The target was SoxS, the superoxide response transcriptional regulator of Enterobacterales.

Target sequence: MSHQQIVQTLIEWIDEHIDQPLNIDVVARKSGYSKWYLQRMFRQVMHQTLGDYIRQRRLSMAAVELRTTQRPIFDIAMDLGYVSQQTFSRVFRREFDRTPSDYRHQISA

Starting nanobody, numbered sequentially along the chain: DVQLQESGGGLVQAGGSLRLSCAASGSISDIFYMGWWRQAPGKEREFVARIFSSGFTSLADSVKGRFTISIDSAENTLALQMNRLKPEDTAVYYCFAYNGRDYWGQGTQVTVSS

Folding the sequences together gives this model.
């Protein structure tokens, strides 16, 4: 398989399992490739690290959940694989410049 | 080979909107994804948005809820709709395509004034 085909398969698998603890070790075990080979392929094809991709996907899904549901922020964080609401809130605030609660109550365009 | 031509950049007031376009030509049948990167003066080029041939999209955290990426496959034109623009969005925006090789456009300037 080409690097593009391998990465395409990994992305599809990641999206299906985004609610689970995912890191380079987990993805390497699932794929059967070494961690270093995976990171090289992923950066070559995606121009991003695997970790950045997973983080961006989780934050995107979190933002949708915050604006379209009234689910407790704790439940959203746990369902997206964060180890705690505190960790989720810190990451979310760093990227969105506001807390998950503040983001939920703003009208977006 | 793939040729990319951006258009739609310009000067806009904060809170305004712009729509960027990128026309793709050449060997386009094997494109895996297309997207937009941007580079502000003195900063590294950063990811903005991409769309895969499957239709799946991914956007940078800083533009979620404000930017929308789409493709018109009949015209082979990638678009970036940018709403609620902020001065921080000021950058040169580059169209990008990947088919096993990297193809970059020449860039189009977007300037957001306060």
């Amino acid at each position: 398989m080409s690097h593009q085909q391998i990465v395409q398969t990994l992305i599809e698998w990641i999206d299906e399992h985004i609610d689970q603890p995912l890191n380079i070790d987990v993805v390497a075990r699932k794929s059967g490739y070494s961690k270093w080979y995976l990171q090289r392929m992923f950066r070559q094809v995606m121009h991003q690290t695997l970790g950045d991709y997973i983080r961006q996907r989780r934050l995107s899904m979190a933002a949708v959940e915050l604006r379209t549901t009234q689910r407790p922020i704790f439940d959203i964080a746990m369902d997206l694989g964060y180890v705690s609401q505190q960790t989720f809130s810190r990451v979310f605030r760093r990227e969105f410049d506001r807390t998950p609660s503040d983001y939920r109550h703003q009208i977006s365009a | 080979d793939v040729q990319l031509q951006e258009s739609g950049g310009g000067l806009v007031q904060a809170g305004g909107s712009l729509r960027l376009s990128c026309a793709a030509s050449g060997s386009i049948s094997d494109i895996f994804y297309m997207g937009w990167w941007r580079q502000a003066p003195g900063k590294e080029r950063e990811f903005v948005a991409r769309i895969f041939s499957s239709g799946f999209t991914s956007l940078a955290d800083s533009v979620k809820g404000r930017f929308t990426i789409s493709i018109d496959s009949a015209e082979n034109t990638l678009a970036l709709q940018m709403n609620r623009l902020k001065p921080e969005d000021t950058a040169v925006y580059y169209c990008f395509a990947y088919n096993g090789r990297d193809y970059w456009g020449q860039g189009t300037q977007v300037t957001v004034s306060s």

All structures and binding effects described here were computed, not measured.

## Round 1: Y98E

Y98E replaced an aromatic ring in the binder's CDR3 with an acid. The starting design, the first incumbent, could not be placed reliably on SoxS, so Tyr98 had no known partners. The predicted interaction lost strength against the incumbent. The variant could not be placed either, leaving the loss unexplained.

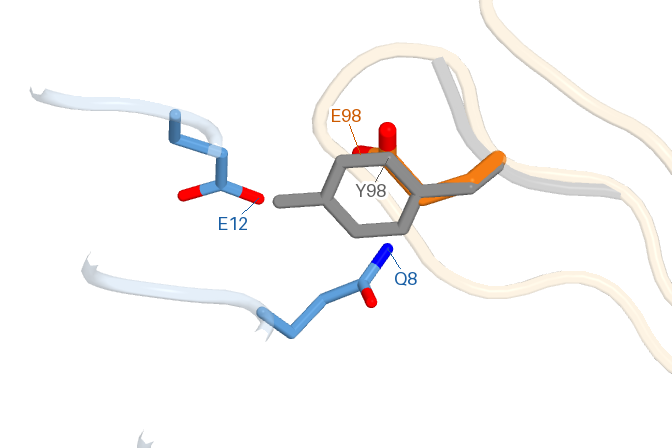
Y98E near target Gln8 and Glu12, with the old binder overlaid on the new pose, the old side chain gray, the new one orange and target residues blue. Only one of the repeated predictions is pictured each time, with dashes for its possible hydrogen bonds; the text counts only contacts that most of the models share.

## Round 2: F32Q

The binder was changed by F32Q, which put a polar amide in place of CDR1's Phe32, whose contacts were unknown. What followed was a predicted impairment of binding. No dependable pose emerged to show why.

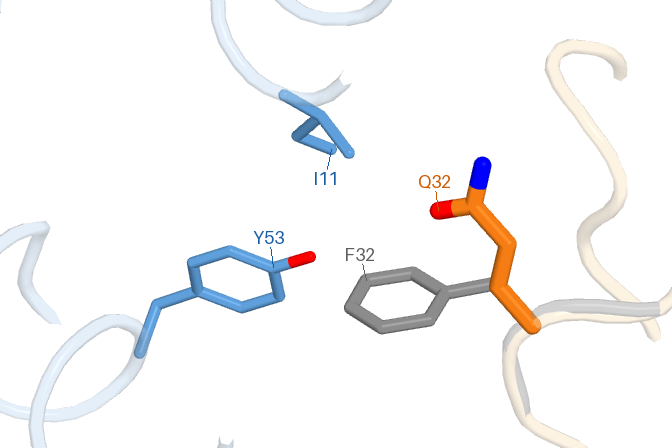
F32Q near target Ile11 and Tyr53, with the old binder overlaid on the new pose.

## Round 3: D102E

D102E lengthened CDR3's Asp102, which had no assigned partner, while keeping its charge. The prediction was a probable impairment. The pose remained uncertain, though the result suggested that side-chain length mattered here.

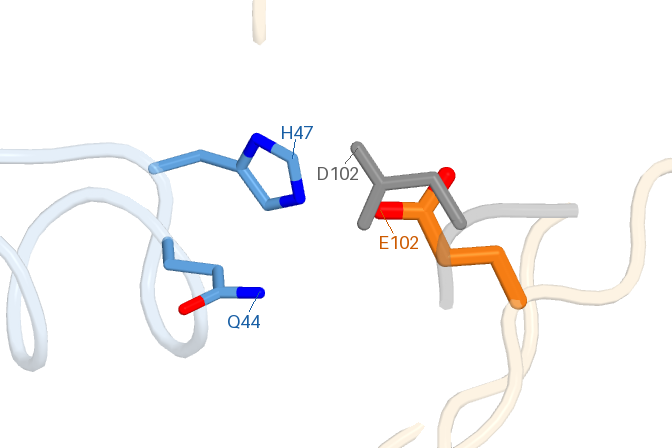
D102E beside target Gln44 and His47.

## Round 4: S58Q

S58Q gave CDR2 a longer polar side chain in place of Ser58, whose contacts were undefined. With it introduced, predicted affinity held about steady. The binder still lacked a settled position, and the incumbent stayed.

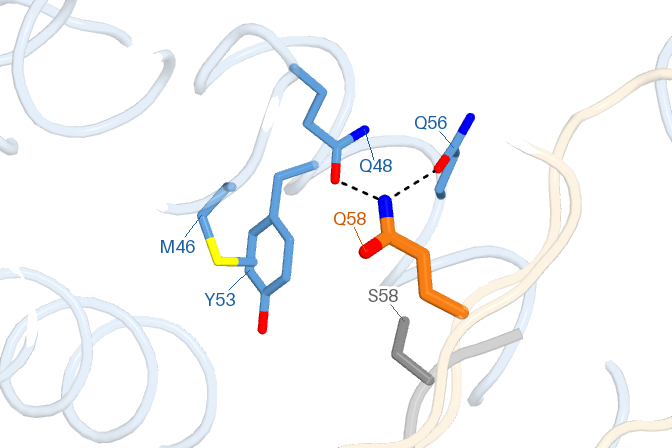
S58Q among target Met46, Gln48, Tyr53 and Gln56.

## Round 5: F32E

F32E put a negative charge at the binder's Phe32, still without known partners. The modelled interaction was weaker than the incumbent's. No contacts could be trusted, but losing hydrophobic surface was a possible cause shared with F32Q.

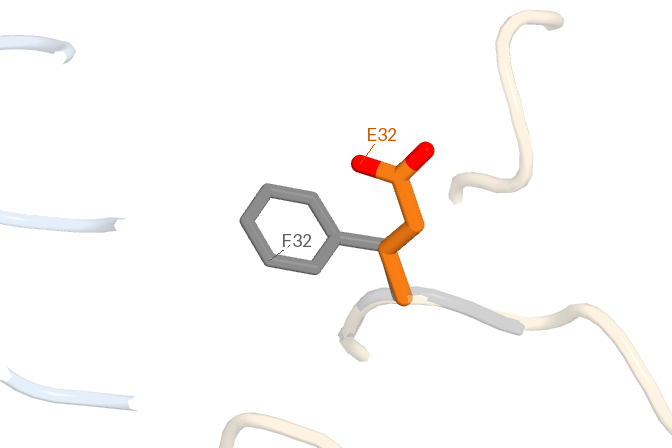
F32E, with the old binder overlaid on the new pose and no target residue close enough to draw.

## Round 6: F32T

F32T exchanged the same CDR1 ring for a small, branched side chain bearing a hydroxyl. Computed binding suffered as a result. The placement stayed unresolved, and threonine apparently could not stand in for the ring.

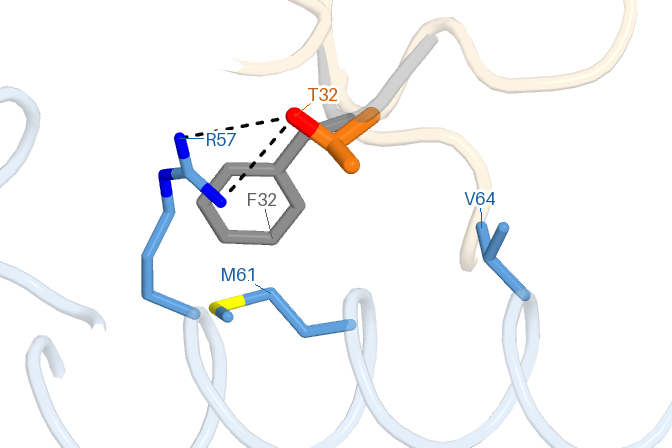
F32T near target Arg57, Met61 and Val64, with the old binder overlaid on the new pose.

## Round 7: F56H

F56H swapped CDR2's Phe56, whose neighbours on SoxS were undetermined, for a smaller, more polar ring. The calculation pointed to a probable impairment. Without a credible pose, a need for hydrophobic bulk here was only an inference.

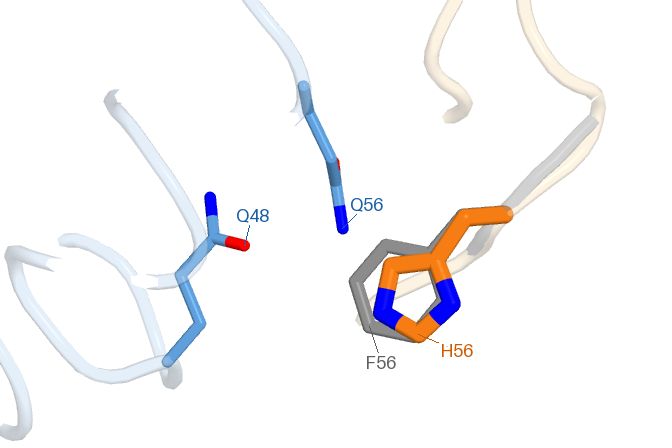
F56H near target Gln48 and Gln56, with the old binder overlaid on the new pose.

## Round 8: F32H

F32H made the same exchange at the binder's Phe32, its contacts still undefined. With histidine introduced, predicted affinity fell. The pose was again unreliable, but all four replacements had been more polar than phenylalanine, suggesting that this position favored a nonpolar side chain.

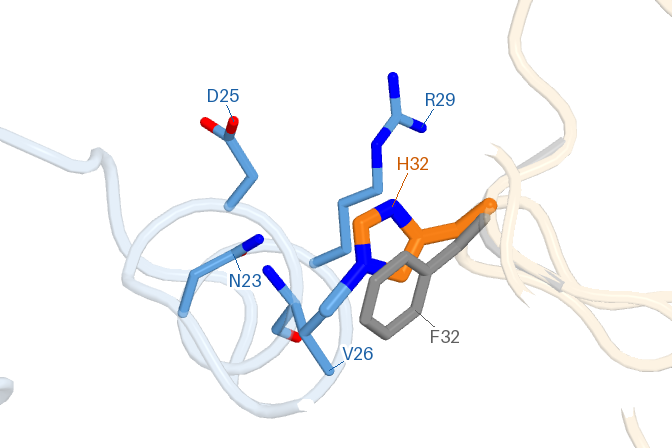
F32H near target Asn23, Asp25, Val26 and Arg29, with the old binder overlaid on the new pose.

## Round 9: G100E

G100E added an acidic side chain at CDR3's Gly100, which had no established contacts. The predicted interaction gained strength, and the variant became the incumbent.

The binder now took a well-defined pose. Its Glu100 hydrogen-bonded to target Ser2 and lay against target Gln4, with which it also made a backbone hydrogen bond. This hold near the target's N-terminus probably helped fix the nanobody in place.

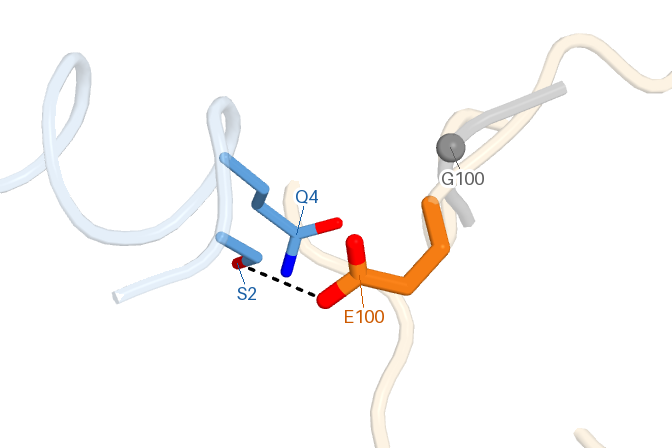
G100E beside target Ser2 and Gln4.

## Round 10: T57N

The binder was changed by T57N in CDR2, where Thr57 only grazed target Arg57 and Ser60. No net effect on binding was predicted, and the mutation was not kept. Asn57 just brushed target Ser60, so neither side chain seemed to contribute much.

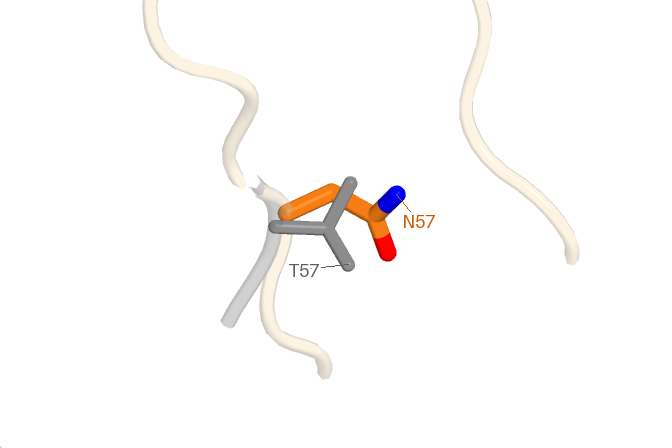
T57N, with no target residue near enough to draw.

## Round 11: Y33N

Y33N shortened CDR1's Tyr33, which hydrogen-bonded to the backbone of target Val45 and rested on target Met46. The prediction was a large impairment. The defined pose disappeared, probably because asparagine could neither span the distance to that backbone nor cover the methionine.

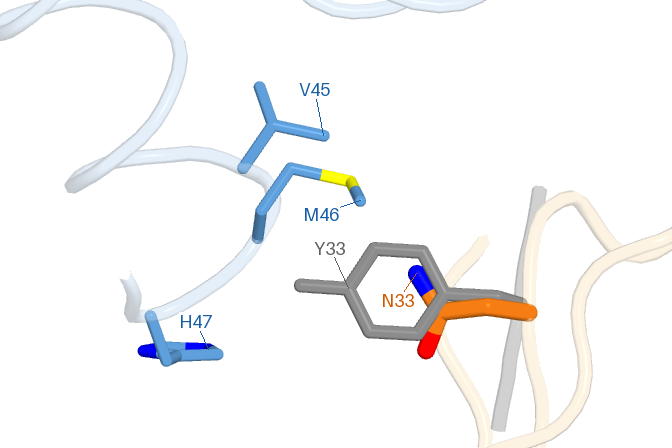
Y33N beside target Val45, Met46 and His47.

## Round 12: E100V

E100V put a branched hydrophobic residue in place of the binder's Glu100, the partner of target Ser2 and Gln4. With valine introduced, predicted affinity fell sharply. The pose became uncertain, as it had been with glycine. Simply having a side chain was not enough, and glutamate's reach and polar tip were likely what counted.

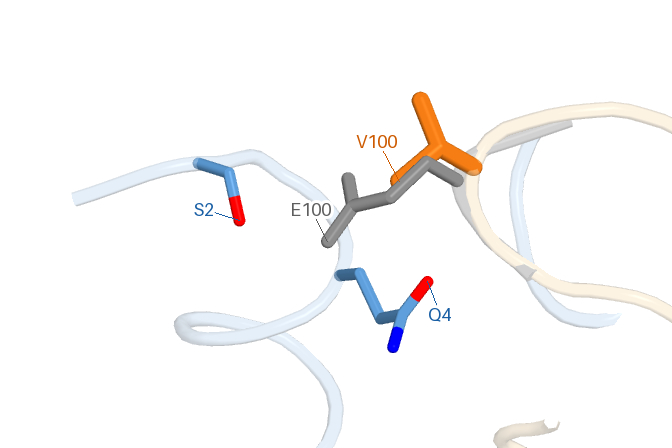
E100V beside target Ser2 and Gln4.

## Round 13: Y33S

Y33S kept a hydroxyl but removed the ring of the binder's Tyr33, which met target Val45 and Met46. The modelled interaction lost a great deal of strength against the incumbent. As with asparagine, no reliable placement remained, suggesting that the ring both supplied packing and carried the hydroxyl to its partner.

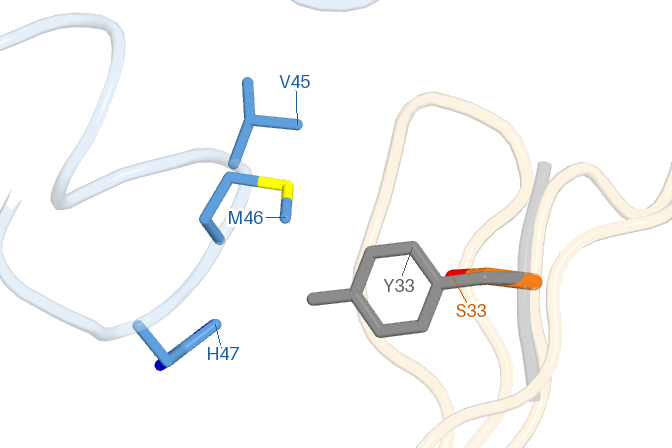
Y33S overlaid on the earlier design's pose, near target Val45, Met46 and His47.

## Round 14: F52R

F52R introduced a positive charge at CDR2's Phe52, which sat against target Ile11 and Met46. What followed was a severe predicted loss of binding. The variant had no dependable pose. Burying a charge against these nonpolar residues would probably cost hydration with little in return.

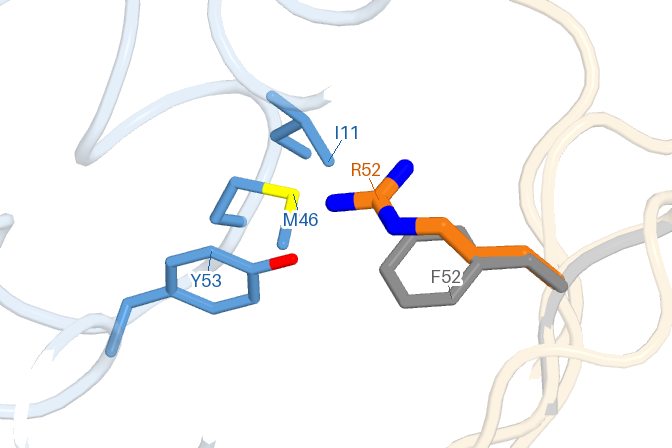
F52R overlaid on the earlier design's pose, near target Ile11, Met46 and Tyr53.

## Round 15: S58Q

S58Q was made on the incumbent carrying G100E, in which Ser58 lightly touched target Gln56 and Ser60. The prediction was a probable improvement, and the mutation was carried forward.

Gln58 hydrogen-bonded to target Gln48 and Gln56, apparently crossing a gap too wide for serine. Elsewhere, binder Phe32 gained contact with target Met46, and binder Lys64 left target Phe96 for a salt bridge with target Glu95. Binder Asp61 lost its salt bridge to target Arg55 and its packing against Glu95.

The same mutation had been neutral in round 4. Its benefit may have depended on Glu100 first settling the pose, which shows why a neutral mutation can deserve retesting in a new background.

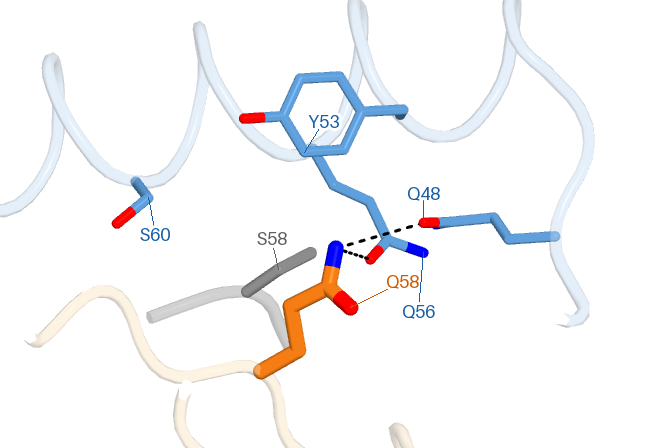
S58Q among target Gln48, Tyr53, Gln56 and Ser60.

## Round 16: F52Y

F52Y added a hydroxyl to the binder's Phe52, which in this incumbent leaned on target Met46. With tyrosine introduced, predicted affinity rose, and the variant became the incumbent.

Tyr52 kept that contact, met target Tyr53 and hydrogen-bonded to target Gln48, while binder Arg50 went from hydrogen bonding with Gln48 to resting against it. Binder Tyr33 gained a hydrogen bond to the Met46 backbone, and framework Trp37 gained contact with target His47. Unlike arginine, tyrosine probably suited this site because it preserved the ring while offering a polar tip to the neighbouring amide.

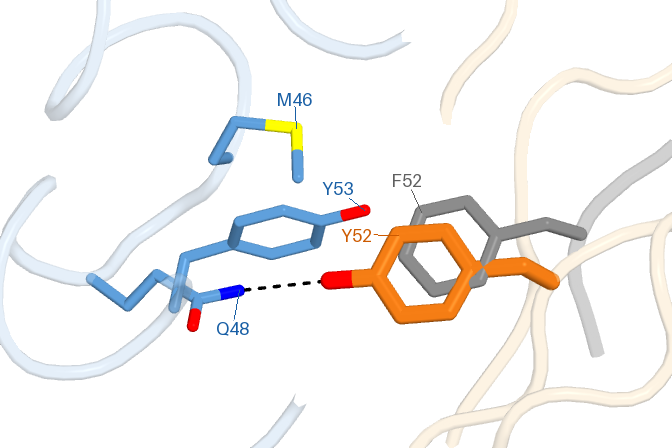
F52Y among target Met46, Gln48 and Tyr53.

## Round 17: N99L

N99L placed a hydrophobic side chain at CDR3's Asn99, which only skimmed target Gln4. The predicted interaction was far weaker than that of the incumbent, which stayed.

Leu99 made equally little contact, but neighbouring Glu100 lost its hydrogen bonds to target Ser2 and Gln4, and binder Arg50 no longer packed against target Gln48. Asn99 may have supported the loop shape that presented Glu100.

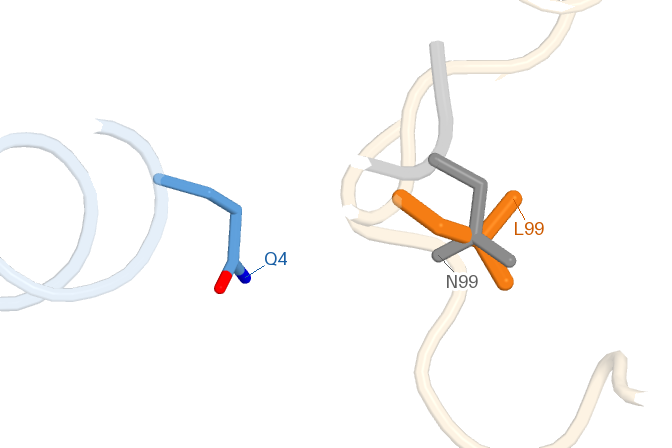
N99L beside target Gln4.

## The resulting design

The best design combined G100E, S58Q and F52Y. It was predicted to bind far better than the start, with a confidently modelled interface.

Final sequence: DVQLQESGGGLVQAGGSLRLSCAASGSISDIFYMGWWRQAPGKEREFVARIYSSGFTQLADSVKGRFTISIDSAENTLALQMNRLKPEDTAVYYCFAYNERDYWGQGTQVTVSS

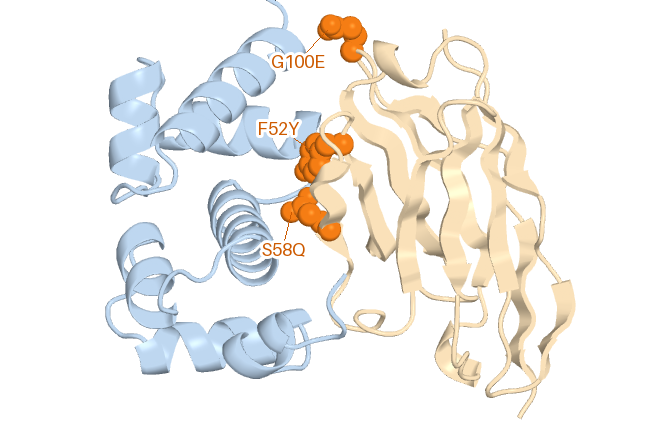
The whole final complex, with the target pale blue, the binder pale orange and the side chains changed by F52Y, S58Q and G100E as orange spheres.

## What SoxS wanted from a binder

The predictions favored aromatic side chains around target Met46. Binder Phe32 covered it along with target Val7 and Val45, while Tyr33 and Tyr52 combined ring packing with hydrogen bonds. Binder Phe56 lay along the target helix from Tyr53 to Ser60, and Tyr98 met target Gln4 and Val45. Target His47 was flanked by binder Trp37 and Phe96, neither of them varied, and hydrogen-bonded to binder Asp102.

Around these rings, the predictions favored polar side chains of suitable length: glutamate at binder position 100 for target Ser2 and Gln4, glutamine at 58 for target Gln48 and Gln56, and aspartate over glutamate at 102.

The largest predicted losses came from small polar residues at binder position 33, arginine at 52, and hydrophobic replacements at 99 or 100. More polar replacements at 32, 56 and 98 were also disfavored, although these, like D102E, were tested only before the pose was defined.